Minibinder variants against a Nocardia threonyl-tRNA synthetase editing subunit

The target is the threonyl-tRNA synthetase editing subunit from Nocardia.

Target sequence: MRIFSSRCHRFEYRVTAASPCAVGLEPSDIGVTKPFFDCLLLLVGVERGDLALTGSAVDIVKRIAAQTSSSYIVIDGFAQWAEDDELLGPTTEFDVLASLADALDVLADLAERLEERGELVHLMPFGWSKIRRADVMDGQWTQHVTDVRRDAPAWARRGRSGWSLAPRMRVPCAGSRH

Starting binder sequence: SESEKEREEKKKEFIAYLEKFLELAKEKGLSEEDVKIISEKIEALKKMPFESAIFAMFELHEALIKFLAYALQKQ

All structures and binding outcomes here are computed, not measured.

1. Q: Binder E62 forms salt bridges with target K130 and R132, and binder L68 touches target V96. Is E62L with L68F likely to harm binding? A: Yes, likely harmful, so the starting design remains the parent sequence. No reliable binding arrangement emerges. Losing the salt bridges may be responsible, though neither replacement is tested alone.

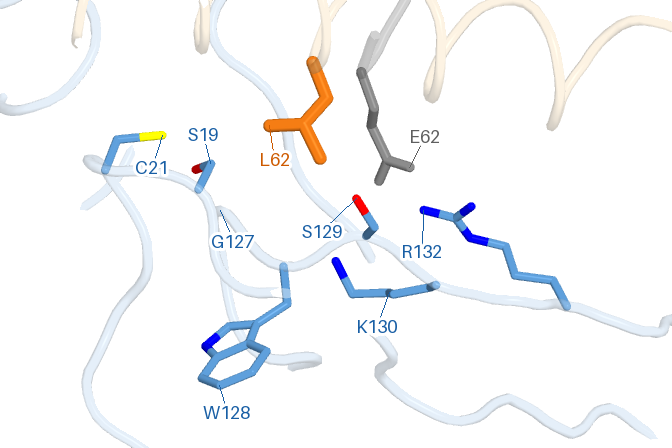
E62L near target K130 and R132, with the old side chain gray, the new one orange and target residues blue. These views use one predicted model apiece and draw its polar contacts as dashes; the description keeps to bonds found in a majority of the models.

2. Q: Binder E62 also hydrogen-bonds to the backbone of target K130, while binder L64 has no lasting target contact. How does E62K with L64I look for binding? A: Poor; predicted binding deteriorates. The binder's placement is uncertain, but target K130 and R132 would plausibly repel the new lysine.

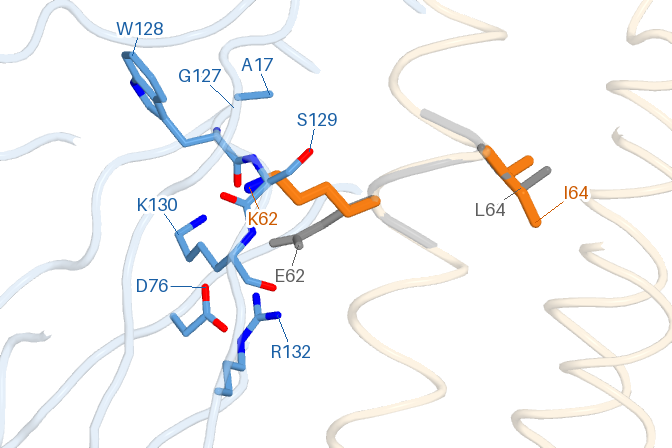
E62K and L64I overlaid on the parent's pose, with target D76, K130 and R132.

3. Q: Binder Y17 grazes target A79, Q80 and W81, and binder F55 rests against target L41, L43, R132 and A134. Is Y17F with F55K a gain-of-affinity change? A: No, it reduces predicted affinity. The new contacts are unclear, although putting a charge on the largely nonpolar patch beneath binder F55 is a likely cost.

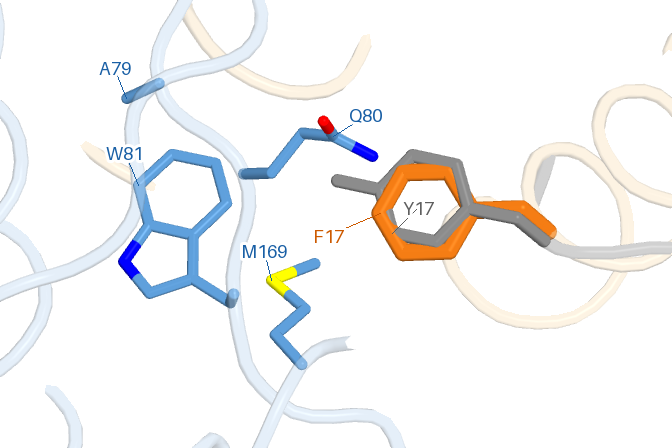
Y17F overlaid on the parent's pose, near target A79, Q80 and W81.

4. Q: Binder K66, in helix 3, touches target S19. Is K66F likely to harm binding? A: No, likely beneficial, and it enters the parent sequence. The binder shifts, and the phenylalanine keeps target S19 while adding C21, G127, W128 and S129. A flat, nonpolar ring probably covers this surface better than a flexible, charged lysine.

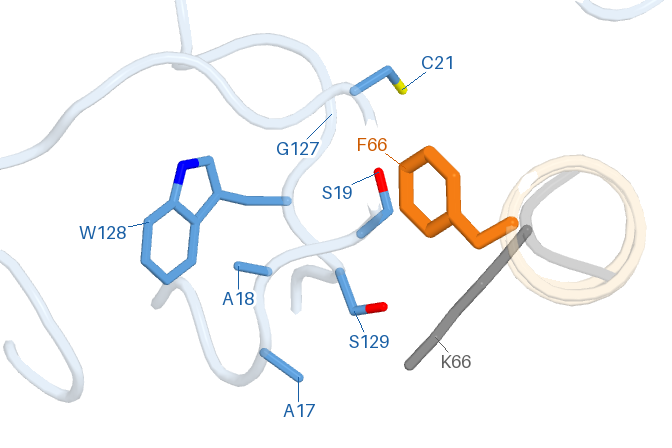
K66F near target S19, C21, G127, W128 and S129.

5. Q: Binder E6 has no regular target partner, whereas binder I54 lies against target F4 and L43. How does E6R with I54H look for binding? A: Poor; computed binding weakens. The complex is not reliably modelled, but polar histidine may suit those hydrophobic target residues less well than isoleucine.

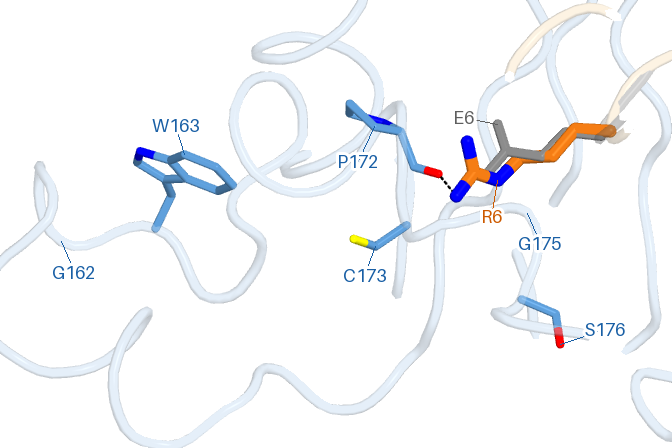
E6R with target G162, W163, P172 and C173.

6. Q: Binder L72, near the end of helix 3, contacts target E93, V96 and L97. Is L72A a gain-of-affinity replacement? A: Yes, predicted affinity improves greatly, and the parent sequence takes it on. Alanine keeps only target L97. As the binder repositions, its F58 trades target D76 and G77 for F4, and its I65 reaches target A79. The smaller side chain may let the rest of the helix seat better.

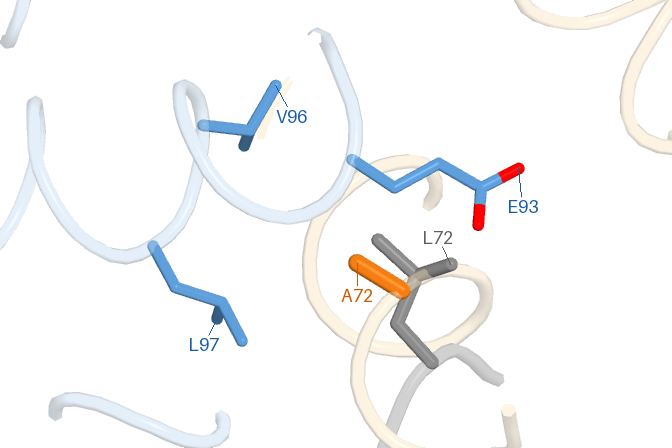
L72A near target E93, V96 and L97.

7. Q: Binder R7 brushes target Q143, and binder E59 hydrogen-bonds to the backbone of target R132. Is R7K with E59D likely to harm binding? A: No, likely beneficial, and both are carried forward. Lysine hydrogen-bonds to the backbone of target Q143, and aspartate forms a salt bridge with target R132. In the shifted complex, binder F55 gains target V136, binder E62 loses its bridge to target K130, and binder I65 leaves target A79. Shorter side chains of the same charge may fit better, though their separate effects are unknown.

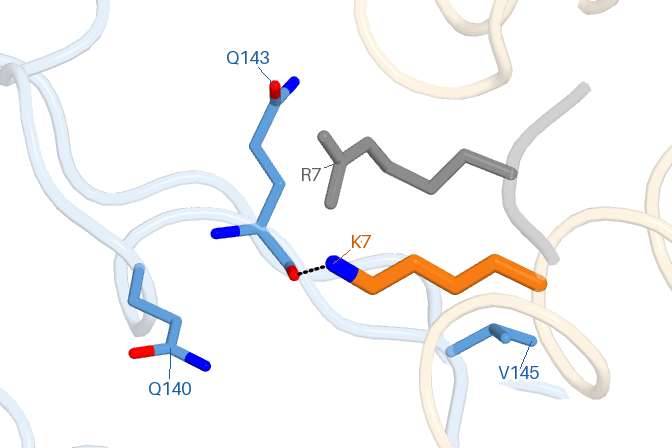
R7K near target Q140, Q143 and V145.

8. Q: Binder K10 touches target V145 and the like-charged R2, and forms a salt bridge with target D147. How does K10E look for binding? A: Unremarkable, with predicted binding about unchanged, so the lysine stays. The binder shifts, and glutamate touches target V145 and R2, now bridging to R2. Exchanging one salt bridge for another probably evens out.

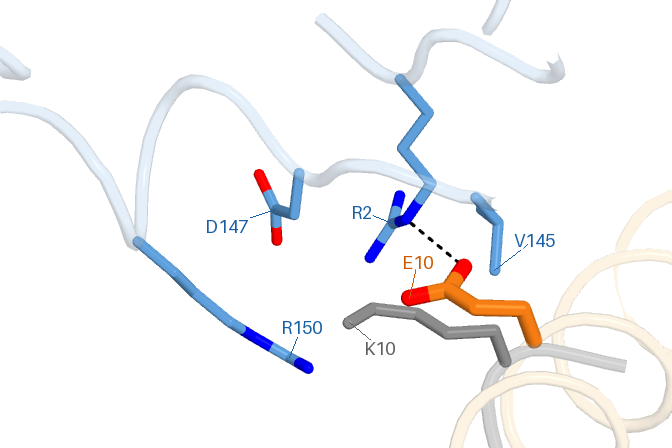
K10E near target R2, V145 and D147.

9. Q: Binder L64, in helix 3, makes no consistent target contact. Is L64K a gain-of-affinity replacement? A: No, it sharply reduces predicted affinity, leaving no dependable model of the complex. Interface contacts do not explain this; the leucine may support the binder's own core, where a charge would be costly.

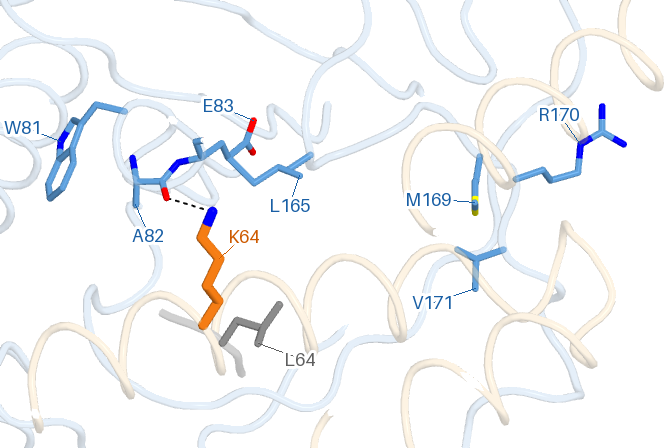
L64K with target W81, E83 and M169.

10. Q: Neither binder I37, in helix 2, nor binder L64 regularly meets the target. Is I37H with L64H likely to harm binding? A: Yes, likely very harmful. The binder cannot be placed with confidence, perhaps because polar rings disturb the packing between its helices.

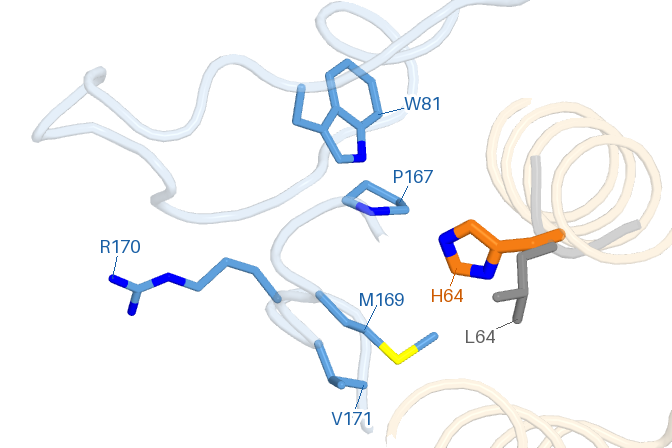
L64H with target W81, P167 and M169.

11. Q: Binder F66 covers target S19, G127, W128 and S129. How does F66W look for binding? A: Poor; modelled binding deteriorates. Tryptophan keeps target S19 and G127 and reaches L100, but loses W128 and S129. The larger ring seems to fit less well, even though the repositioned binder gains contacts through its Y17 and F50.

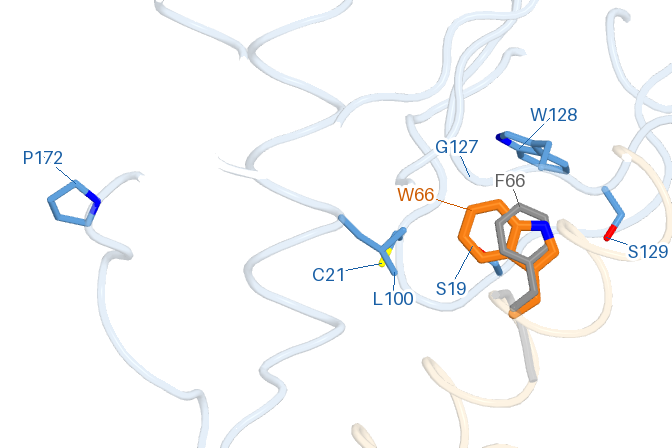
F66W with target S19, L100, G127, W128 and S129.

12. Q: Binder F50 sits against target F4 and V145, while binder L60 has no persistent target partner. Is F50L with L60D a gain-of-affinity change? A: No, predicted affinity falls steeply, and the new contacts are uncertain. Losing the aromatic ring could loosen the interface, or aspartate could destabilize helix 3.

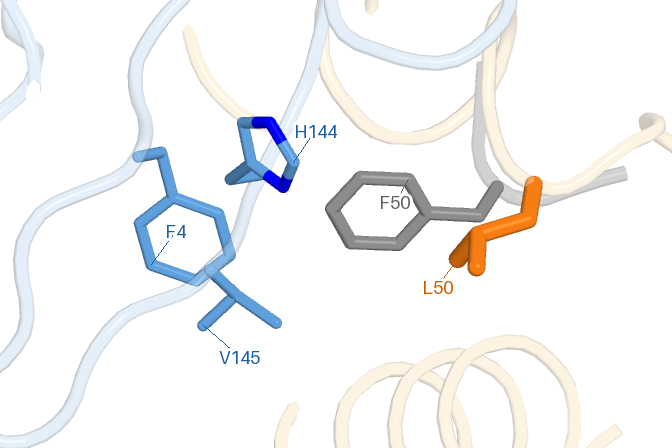
F50L overlaid on the parent's pose, near target F4, H144 and V145.

13. Q: Binder A69 touches P20 in a target loop. Is A69W likely to harm binding? A: Yes, likely very harmful. No trustworthy arrangement is found, possibly because a space that suits a methyl group cannot hold tryptophan.

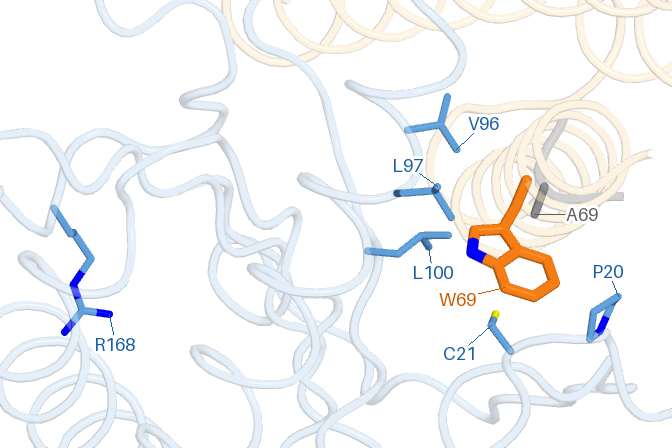
A69W with target P20, C21, L97 and L100.

14. Q: Binder L64 still lacks a stable target contact. How does L64P look for binding? A: Very poor; predicted binding deteriorates markedly, with no well-defined complex. Proline tends to break helices and, like lysine and histidine, may also spoil internal packing here.

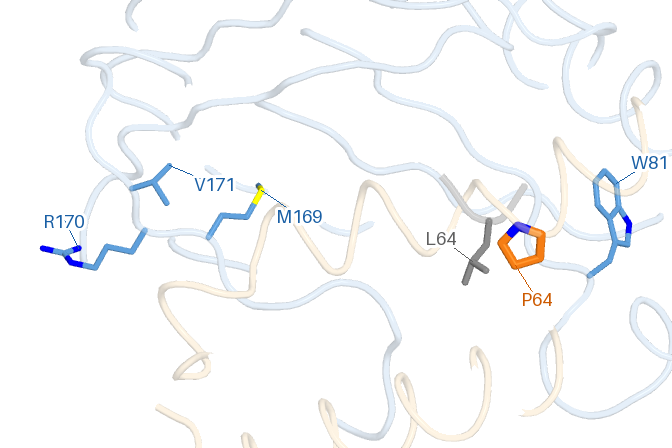
L64P with target W81, M169, R170 and V171.

15. Q: Binder K28, in helix 1, only skims target E93. Is K28G a gain-of-affinity replacement? A: No, predicted affinity is essentially unchanged, and the parent sequence stands. The binder shifts and glycine makes no lasting target contact, suggesting that the lysine contributes little.

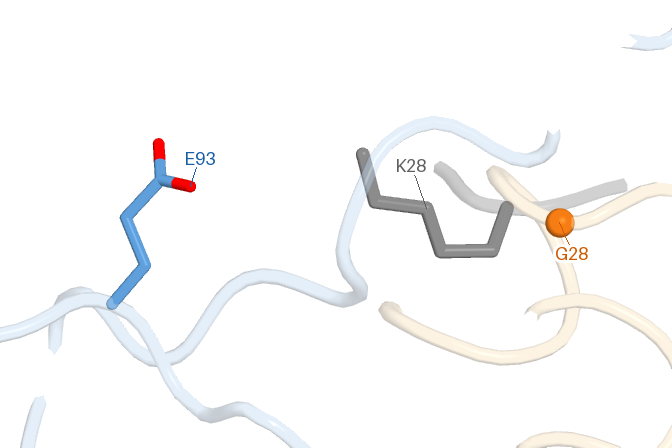
K28G with target E93.

16. Q: Binder F58 presses against target F4, L43 and F78, and binder L68 against target V96. Is F58I with L68W likely to harm binding? A: Yes, likely very harmful. Isoleucine loses target F4, while tryptophan keeps target V96. The binder moves and, despite some new contacts, its K7 loses the hydrogen bond to target Q143, its K10 stops packing against target R2, and its F55 leaves target V136. Either lost aromatic coverage or added bulk could be responsible.

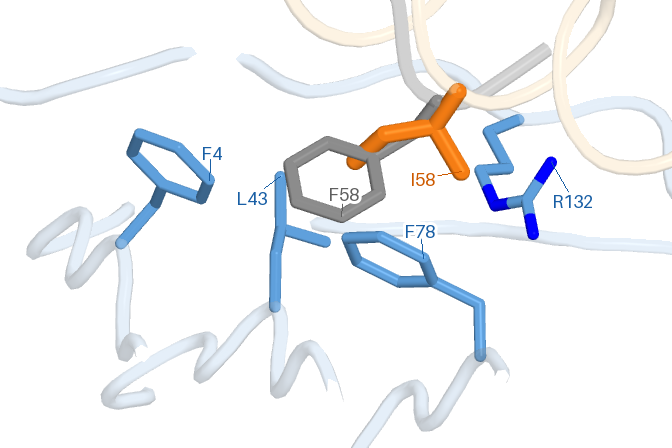
F58I with target F4, L43 and F78.

17. Q: In helix 1, binder K20 forms a salt bridge with target E83, and binder F21 leans on target W81. How does K20I with F21L look for binding? A: Promising: predicted binding improves, and both join the parent sequence. Isoleucine meets target L165 and A166, while leucine hardly reaches target W81. The binder shifts, its Y17 gaining a hydrogen bond to the backbone of target W81 and its H61 losing one to that of target A79. The new contacts may outweigh the losses, but neither replacement can be credited alone.

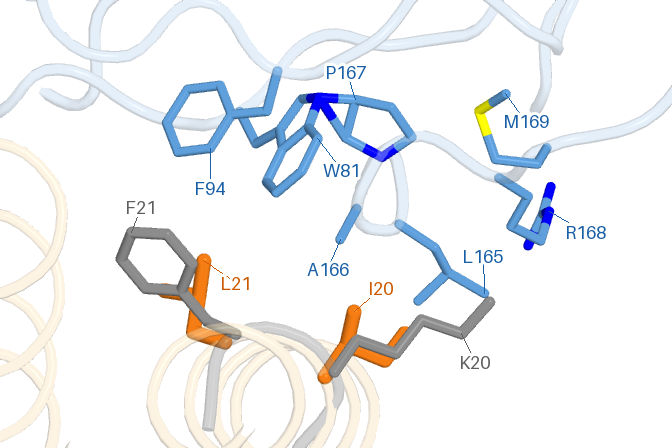
K20I and F21L near target W81, L165 and A166.

18. Q: Binder K10 touches target R2 and V145 and bridges to D147; binder E62 touches target S129, hydrogen-bonds to the K130 backbone and bridges to R132. Is K10G with E62Q a gain-of-affinity change? A: No, it greatly reduces predicted affinity. In the shifted complex, glycine only grazes target F4 and V145. Glutamine keeps all of glutamate's partners, but holds target R132 by a hydrogen bond in place of a salt bridge. Lost charge pairing, reduced packing and a more flexible helix could all contribute.

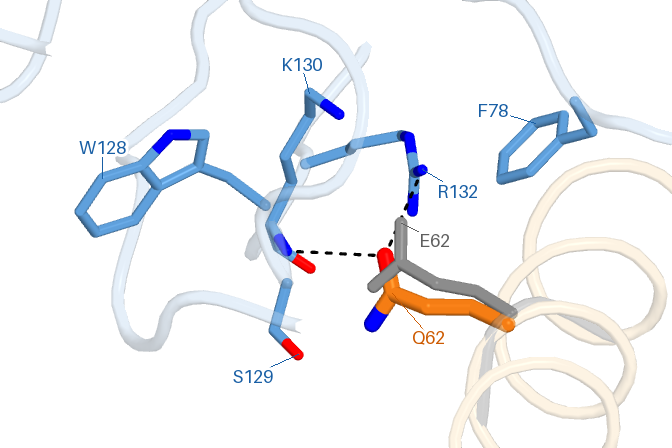
E62Q near target S129, K130 and R132.

The best design overall comes from step 17 and carries R7K, K20I, F21L, E59D, K66F and L72A. It is predicted to bind far better than the starting design, with a confidently modelled interface.

Final binder sequence: SESEKEKEEKKKEFIAYLEILLELAKEKGLSEEDVKIISEKIEALKKMPFESAIFAMFDLHEALIFFLAYAAQKQ

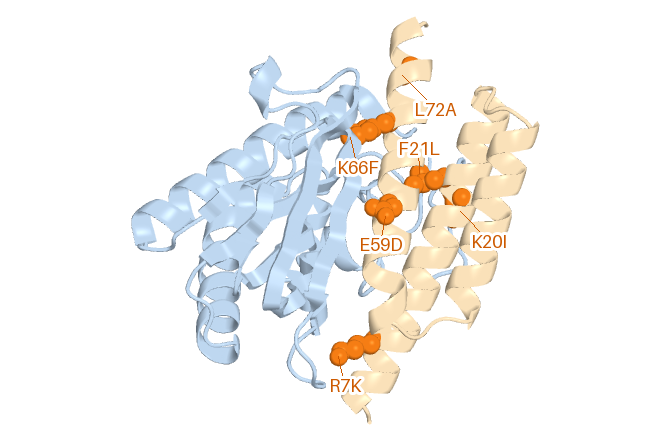
The final complex, with the target pale blue, the binder pale orange and side chains that differ from the start as orange spheres.

The predictions favor a hydrophobic face on binder helix 3, with F50, I54, F55 and F58 covering the target strands around F4, L41, L43 and F78. Further along the binder, they favor phenylalanine over lysine or tryptophan at 66, against target S19 and G127 to S129, and small alanines at 69 and 72, facing target P20 and L97. Acidic binder residues at 59 and 62 pair with target R132. On helix 1, binder K7 and Y17 hydrogen-bond to the target backbone, and binder I20 meets target L165 and A166. Of these preferences, only those at 66, 69 and 72 rest on single replacements.

The predictions tolerate either charge at binder position 10 and glycine at 28. They disfavor bulk at 69 and 72, and lysine or proline at 64, even though the leucine there has no lasting target contact. Less certainly, paired replacements argue against polar side chains at 54 and 55, removing the aromatic rings at 50 and 58, and giving up the negative charge at 62.